# Designing a minibinder against Protein CBG20697

A tryptophan in a loop stands out on the strand-rich binding site of Protein CBG20697, from Caenorhabditis. The starting design, a 74-residue minibinder, met this site with two helices and a strand. Everything said here about structure and binding was predicted by computer, not measured.

Target sequence: MFQKDVAGSQLLVASGWDGTCRVYEVGKLGEFSEKLVFTHGKPLLTCTFAGYNKVAFAGVDHNVKLADIETGNGTQLGSHALAVRCLEFNPISSLIVSGGWDSSVKLWDARSYGNGAVDSVNVSSSVYAMDVLKHMVLVGTKDRKIYMFDSRKLREPVQVRAIGISGVSKSFN

Starting binder: GLEAIIKAAKRAGATDVLVDNGGKGPYPYSVKVLKVERNLSDEEALKIKLKRVIAQFIATEGIVEYMKELEKKQ

Predicted starting complex, target first:
Amino acid sequence: MFQKDVAGSQLLVASGWDGTCRVYEVGKLGEFSEKLVFTHGKPLLTCTFAGYNKVAFAGVDHNVKLADIETGNGTQLGSHALAVRCLEFNPISSLIVSGGWDSSVKLWDARSYGNGAVDSVNVSSSVYAMDVLKHMVLVGTKDRKIYMFDSRKLREPVQVRAIGISGVSKSFN
Amino acid sequence: GLEAIIKAAKRAGATDVLVDNGGKGPYPYSVKVLKVERNLSDEEALKIKLKRVIAQFIATEGIVEYMKELEKKQ
């Protein structure tokens, strides 16, 4: 039911400020079916698929949660010191990557619940955006920087670049 | 409704959607699709990921501004 490409259907996950995380199945003809609703109760800012049978979500209450799509059972992986804005999943390592307004990036093992984050690093400002590509983690911070990390050596960014300011960008003359 | 906005966001490749909730202001939604892998080079994939990071950055600025407006109304 939540497998990619099963008979041409797709899964999507959505989370919102109403405090719900919802899983939908979209059929080949665009038909839309709500498969599951996780009621978190406090506003969510982000969600991601976290492997075969799982979704993760987080938001303003600082907590990072993981839920099983088939059973609907959820557990807390841990937390940030402030709101969690970004969640991404690395399918190669089975790691969930979180970025928070506390200026931290944390790694969580989606297969093994345990004693909090498996790794953490601080960045220069609140995390506003994030994505992953294989072992690379891209992190955009409030002070308009983009960090590139290797998740296997999280403590030292591979590269840091400035984001151009929209509408007032310095010329790239 | 919500399903229509999610479909539009999926079609456009967006990861975040702000929804107007009947005049109570936008409710931001984060949407992810369990994607079918495409045969993209690492360079092509990186360009797409950077564009998504920039788009999410802008969406976060909007979320922060929206939260500030909510505080003023309390």

The binder's second strand paired with the target's backbone at Val13 and Ser15. Its first helix lay against target Leu12, Tyr24 and Phe32, while its second ran from target Leu133 to Trp101 and Trp17. Each round applied substitutions to the current lead, the best binder so far.

## Round 1

Glu3 to Gln, Leu46 to Glu and Leu70 to Val left the predicted chance of binding about the same. Binder Gln3 still rested on target Phe32. Glu46 gave up the leucine's packing on target Met136 and Leu138, and Val70 lost a faint touch on target Trp17, both without evident cost.

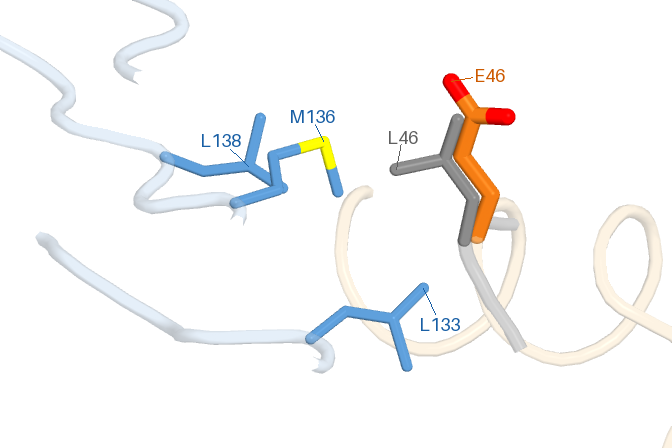
Leu46 to Glu near target Leu133, Met136 and Leu138, with the old side chain gray, the new one orange and target residues blue. These views use one predicted model apiece and draw its polar contacts as dashes; the text counts only contacts that most of the models share.

## Round 2

With Lys10 to Leu and Pro28 to Phe, the design was more likely to bind, by the model, and became the current lead. Binder Leu10 lost the lysine's hydrogen bond to target Gln10. Phe28 kept the packing on target Trp17, reached target Leu45 and added a backbone hydrogen bond with Trp17. Proline lacks an amide hydrogen, so replacing it plausibly extended the strand pairing, although neither substitution was tested alone.

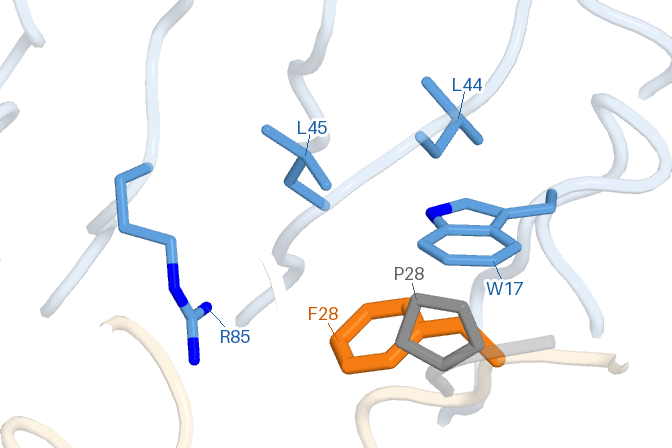
Pro28 to Phe beside target Trp17, Leu44, Leu45 and Arg85.

## Round 3

Lys35 to Asn, Ile54 to Leu and Ile63 to Leu made no appreciable difference to the modelled likelihood of binding. Binder positions 35 and 54 had no consistent contact before or after, and Leu63 covered target Trp17 as isoleucine had.

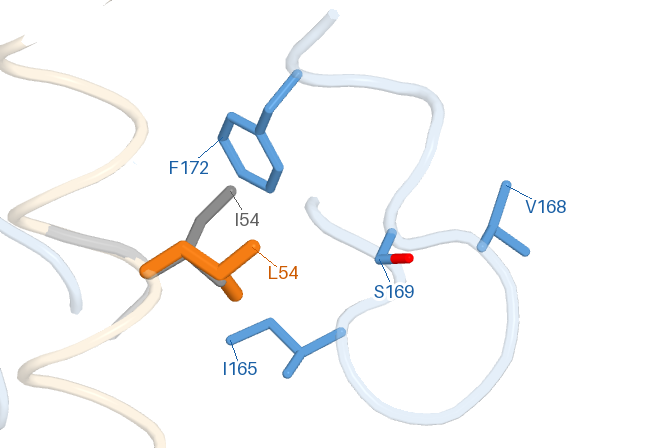
Ile54 to Leu, with target Ile165, Val168, Ser169 and Phe172.

## Round 4

After Lys35 to His, Val36 to Phe and Val53 to Ile, the model found binding about as likely as before. Binder Ile53 met the same target residues as valine, Ala129 through Asp131 and Leu138, suggesting room for an extra carbon. His35 stayed clear of the target, and Phe36 lost the valine's contact with target Gln3.

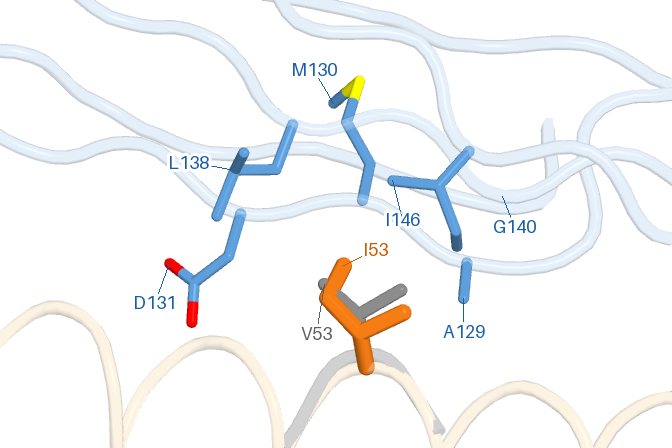
Val53 to Ile among target Ala129, Met130, Asp131 and Leu138.

## Round 5

Leu34 to Lys, Val36 to Ala and Ile54 to Leu produced a design no more or less likely to bind, by the model. Binder Lys34 preserved the backbone hydrogen bond with target Leu11 and the packing on Leu11 and Phe49, probably through its hydrocarbon stem. Ala36 let go of target Gln3, while Leu54 only grazed target Ile146 and Ile163.

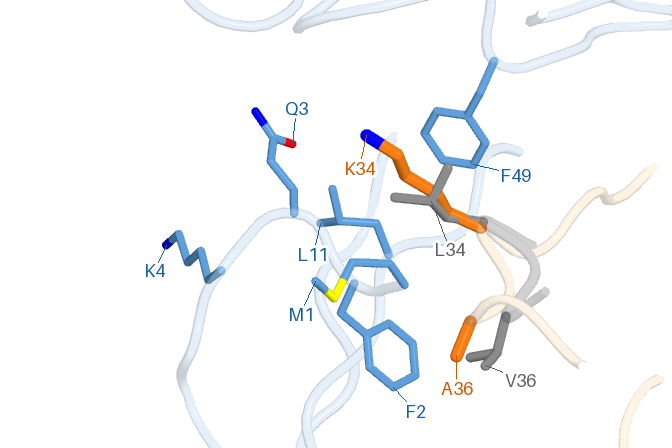
Leu34 to Lys and Val36 to Ala near target Gln3, Leu11 and Phe49.

## Round 6

Pairing Val36 to Ala with Ile63 to Leu also left predicted binding unchanged. Binder Leu63 stayed on target Trp17, and the contact between position 36 and target Gln3 again seemed dispensable.

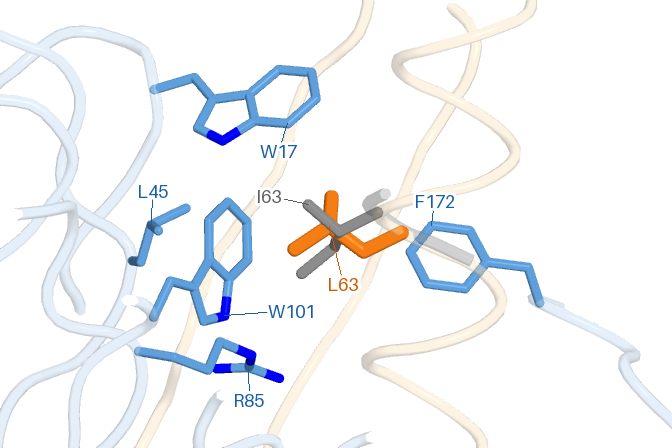
Ile63 to Leu near target Trp17, Leu45 and Trp101.

## Round 7

Arg11 to Lys, Ala12 to Asn and Leu34 to Lys made binding more likely, by the model, and all were carried forward in the current lead. The substituted residues' contacts do not explain why: binder positions 11 and 12 had no stable partners, and Lys34 repeated the leucine's interactions. Elsewhere, binder Val31 gained packing on target Leu12, and binder Lys32 on target Thr48, perhaps reflecting a small shift of the strand.

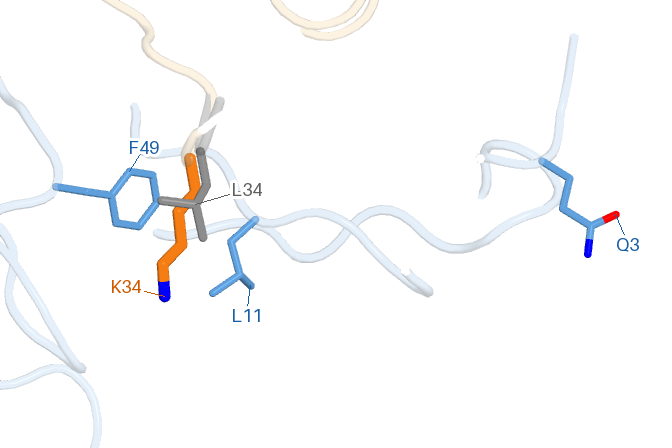
Leu34 to Lys beside target Gln3, Leu11 and Phe49.

## Round 8

The combination of Glu3 to Lys, Gly62 to Lys and Ile63 to Leu was about as likely to bind as the current lead, by the model. Binder position 3 remained on target Phe32 despite the charge reversal, so its charge probably mattered little. Lys62 found no partner, and Leu63 reached target Trp101 as well as Trp17.

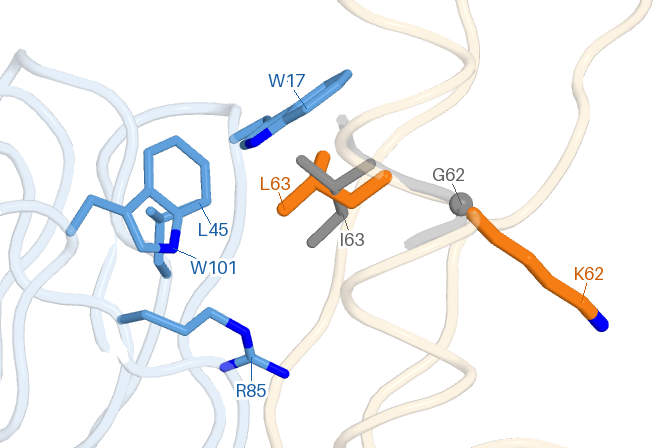
Ile63 to Leu and Gly62 to Lys near target Trp17 and Trp101.

## Round 9

Asp20 to Glu and Ile54 to Leu did not shift the predicted likelihood of binding. Neither acid at binder position 20 engaged the target, and Leu54 merely brushed target Ile163, where isoleucine had packed.

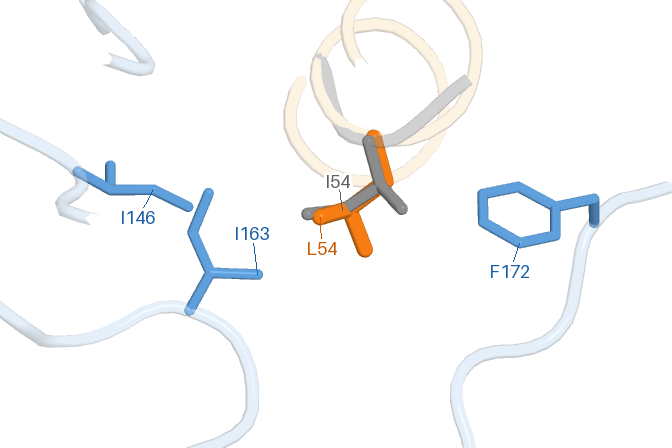
Ile54 to Leu near target Ile146, Ile163 and Phe172.

## Round 10

With Asn39 to Gly and Phe57 to His, the modelled prospects of binding held steady. Binder position 39 remained out of contact. The smaller, more polar His57 kept target Tyr128, Lys142 and Arg144 but lost Gly140, Thr141 and Ile163, suggesting that partial filling of this pocket sufficed.

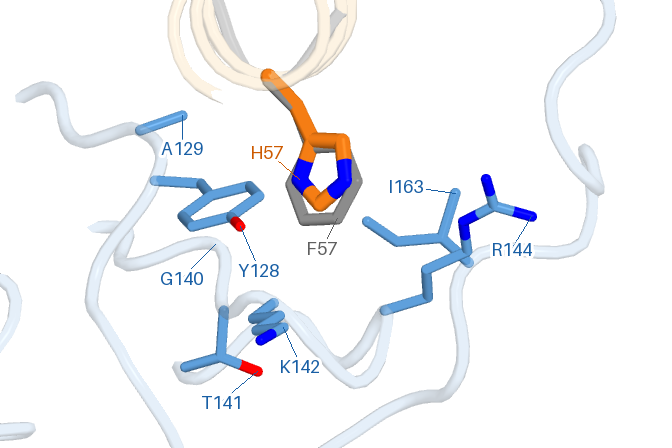
Phe57 to His among target Tyr128, Lys142, Arg144 and Ile163.

## Round 11

Leu2 to Phe, Leu18 to Lys and Tyr66 to Val gave a binder the model considered about equally likely to bind. Its Phe2 added target Arg22 to the existing contact with Tyr24. Lys18 lost the leucine's hold on target Trp17, but Val66 stayed on that ring and binder Tyr27 joined it, possibly compensating.

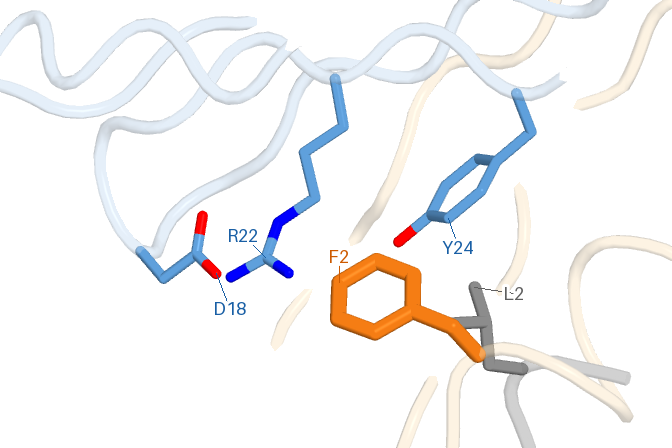
Leu2 to Phe beside target Asp18, Arg22 and Tyr24.

## Round 12

Phe57 to His, this time with Leu70 to Glu, brought no clear change in predicted binding. Of the phenylalanine's partners, binder His57 retained only target Tyr128 and Arg144. Position 70 lay outside the interface with either side chain.

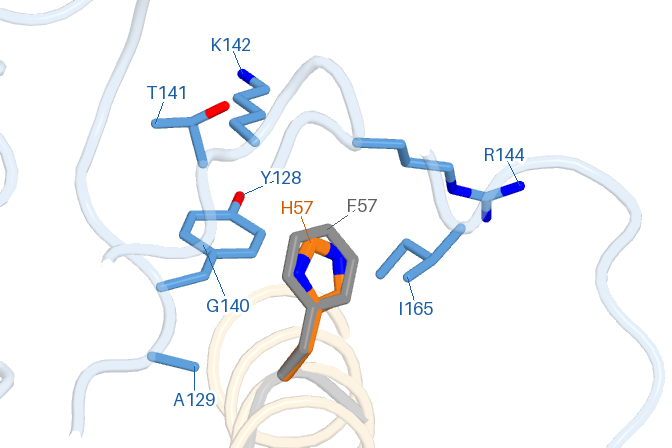
Phe57 to His near target Tyr128, Lys142 and Arg144.

## Round 13

Ile6 to Glu and Leu46 to Arg made the design less likely to bind, by the model, and were dropped. Binder Glu6 lost target Leu12 and Tyr24, lying instead on Val26 and Phe32. Arg46 traded target Leu138 and Phe172 for Met136. Both put charge against nonpolar surface, but position 46 had tolerated glutamate in round 1, making position 6 the likelier, though unproven, cause.

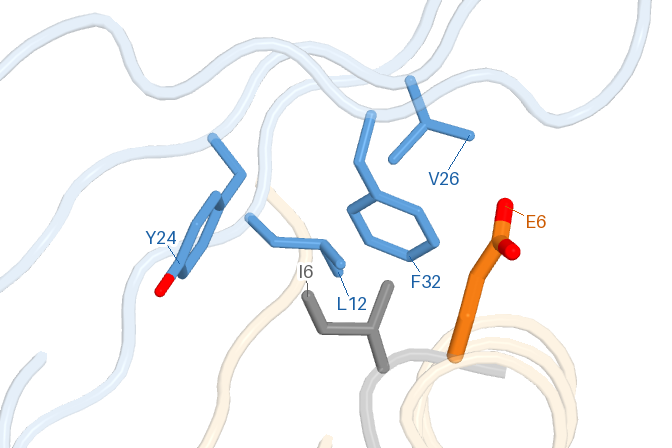
Ile6 to Glu among target Leu12, Tyr24, Val26 and Phe32.

## Round 14

Binding was less likely, by the model, after Ile6 to Phe, Ile54 to Met and Ile63 to Arg, so the current lead stood. Binder Phe6 added target Ala14, and Met54 added target Gly167 and Val168. However, Arg63 left target Trp17, as did binder Leu18. Uncovering the tryptophan may have hurt, or the bulkier Phe6 may have disturbed the first helix's fit; the effects could not be separated.

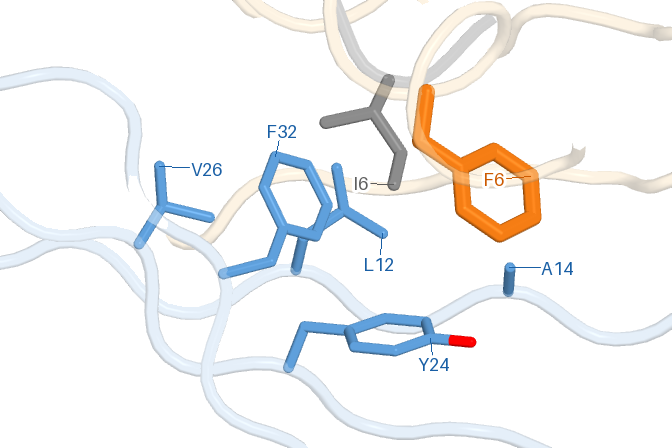
Ile6 to Phe among target Leu12, Ala14, Tyr24 and Phe32.

## Round 15

Tyr29 to His, Val36 to Thr and Ala59 to Glu lowered the modelled likelihood of binding and were not kept. Their own contacts explained little: binder His29 lost a marginal touch on target Gly16, Thr36 had no partner, and Glu59, like alanine, only skimmed target Arg85. Binder Leu18 and Ile63 both left target Trp17, a possible cause, although Met67 moved onto it.

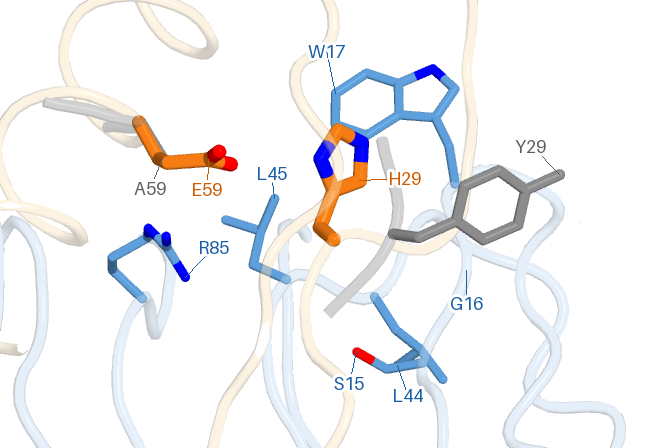
Tyr29 to His and Ala59 to Glu near target Ser15, Gly16, Trp17 and Arg85.

## Round 16

Carrying Glu3 to Gln, Phe28 to Leu and Glu61 to Val, the design was less likely to bind, by the model, and was set aside. Binder Gln3 stayed on target Phe32, and Leu28 kept the backbone bond with target Trp17 and the packing on Trp17 and Leu45. Val61 still touched target Tyr128 but could not form the glutamate's salt bridge with Arg144. That loss, or the missing aromatic ring at position 28, may have been responsible.

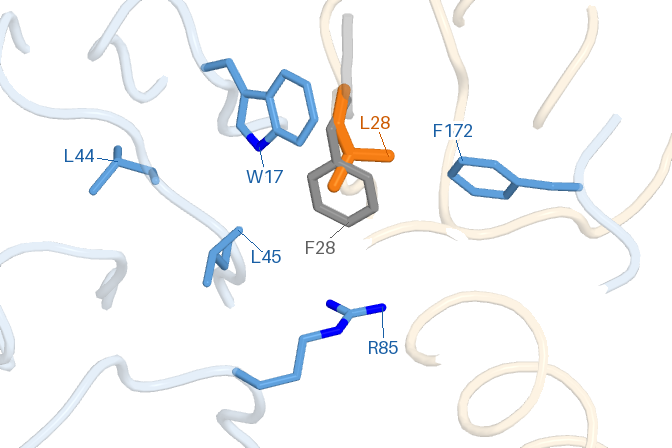
Phe28 to Leu beside target Trp17, Leu44 and Leu45.

## Round 17

Lys34 to Ala, Ile54 to Leu and Phe57 to Tyr left the design about as likely to bind, by the model. Even alanine at binder position 34 maintained the contacts with target Leu11 and Phe49, while Leu54 loosened from target Ile163. Tyr57 gained hydrogen bonds to the backbone of target Thr141 and Lys142 but stopped packing on Lys142 and Arg144.

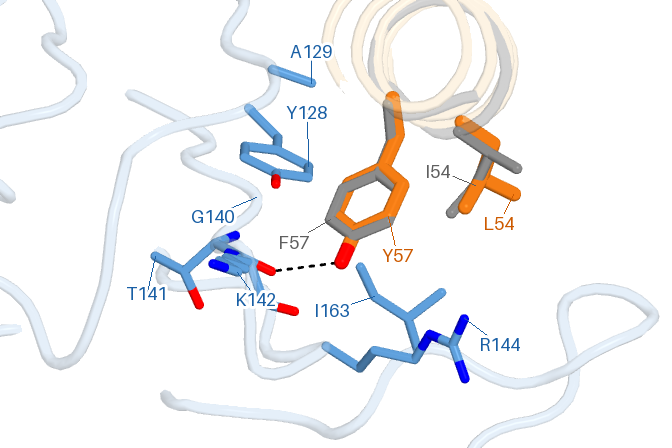
Phe57 to Tyr and Ile54 to Leu near target Tyr128, Thr141, Lys142 and Ile163.

## What the target wants

The best design came from round 7 and carried Lys10 to Leu, Arg11 to Lys, Ala12 to Asn, Pro28 to Phe and Leu34 to Lys. By the model, it was more likely to bind than the starting design, and its interface was predicted with confidence.

Final binder: GLEAIIKAALKNGATDVLVDNGGKGPYFYSVKVKKVERNLSDEEALKIKLKRVIAQFIATEGIVEYMKELEKKQ

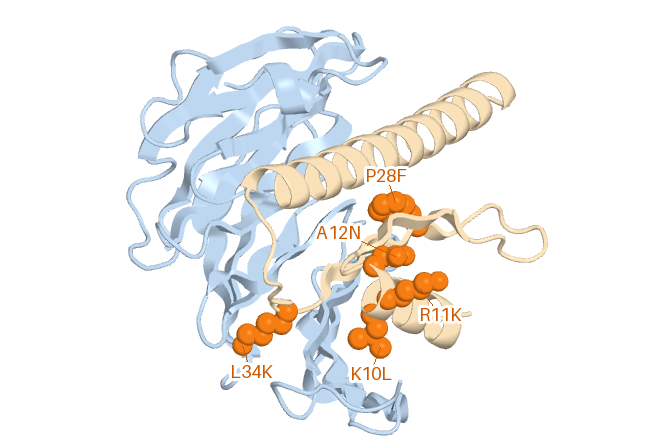
The final complex, with the target pale blue, the binder pale orange and side chains that differ from the start as orange spheres.

The predictions favor a binder strand whose backbone pairs with the target through positions 28, 30, 32 and 34. They favor nonpolar cover for target Trp17, with phenylalanine at binder position 28 and isoleucine or leucine at 63, and aliphatic side chains at 6 and 10 against target Leu12. On the second helix, valine or isoleucine suited position 53, and phenylalanine, tyrosine or histidine suited 57, beside target Tyr128.

Around this packing, the favored design held salt bridges from binder Asp16, Lys32, Asp42, Lys49 and Glu61 to target Arg85, Glu88, Lys134, Asp131 and Arg144, respectively. Of these binder residues, only Glu61 was ever varied. Positions 3, 34, 35 and 70 appeared permissive.

With the caution that substitutions always came in groups, the predictions argue against proline or leucine at binder position 28, glutamate or phenylalanine at 6, arginine at 63, and giving up the acid at 61.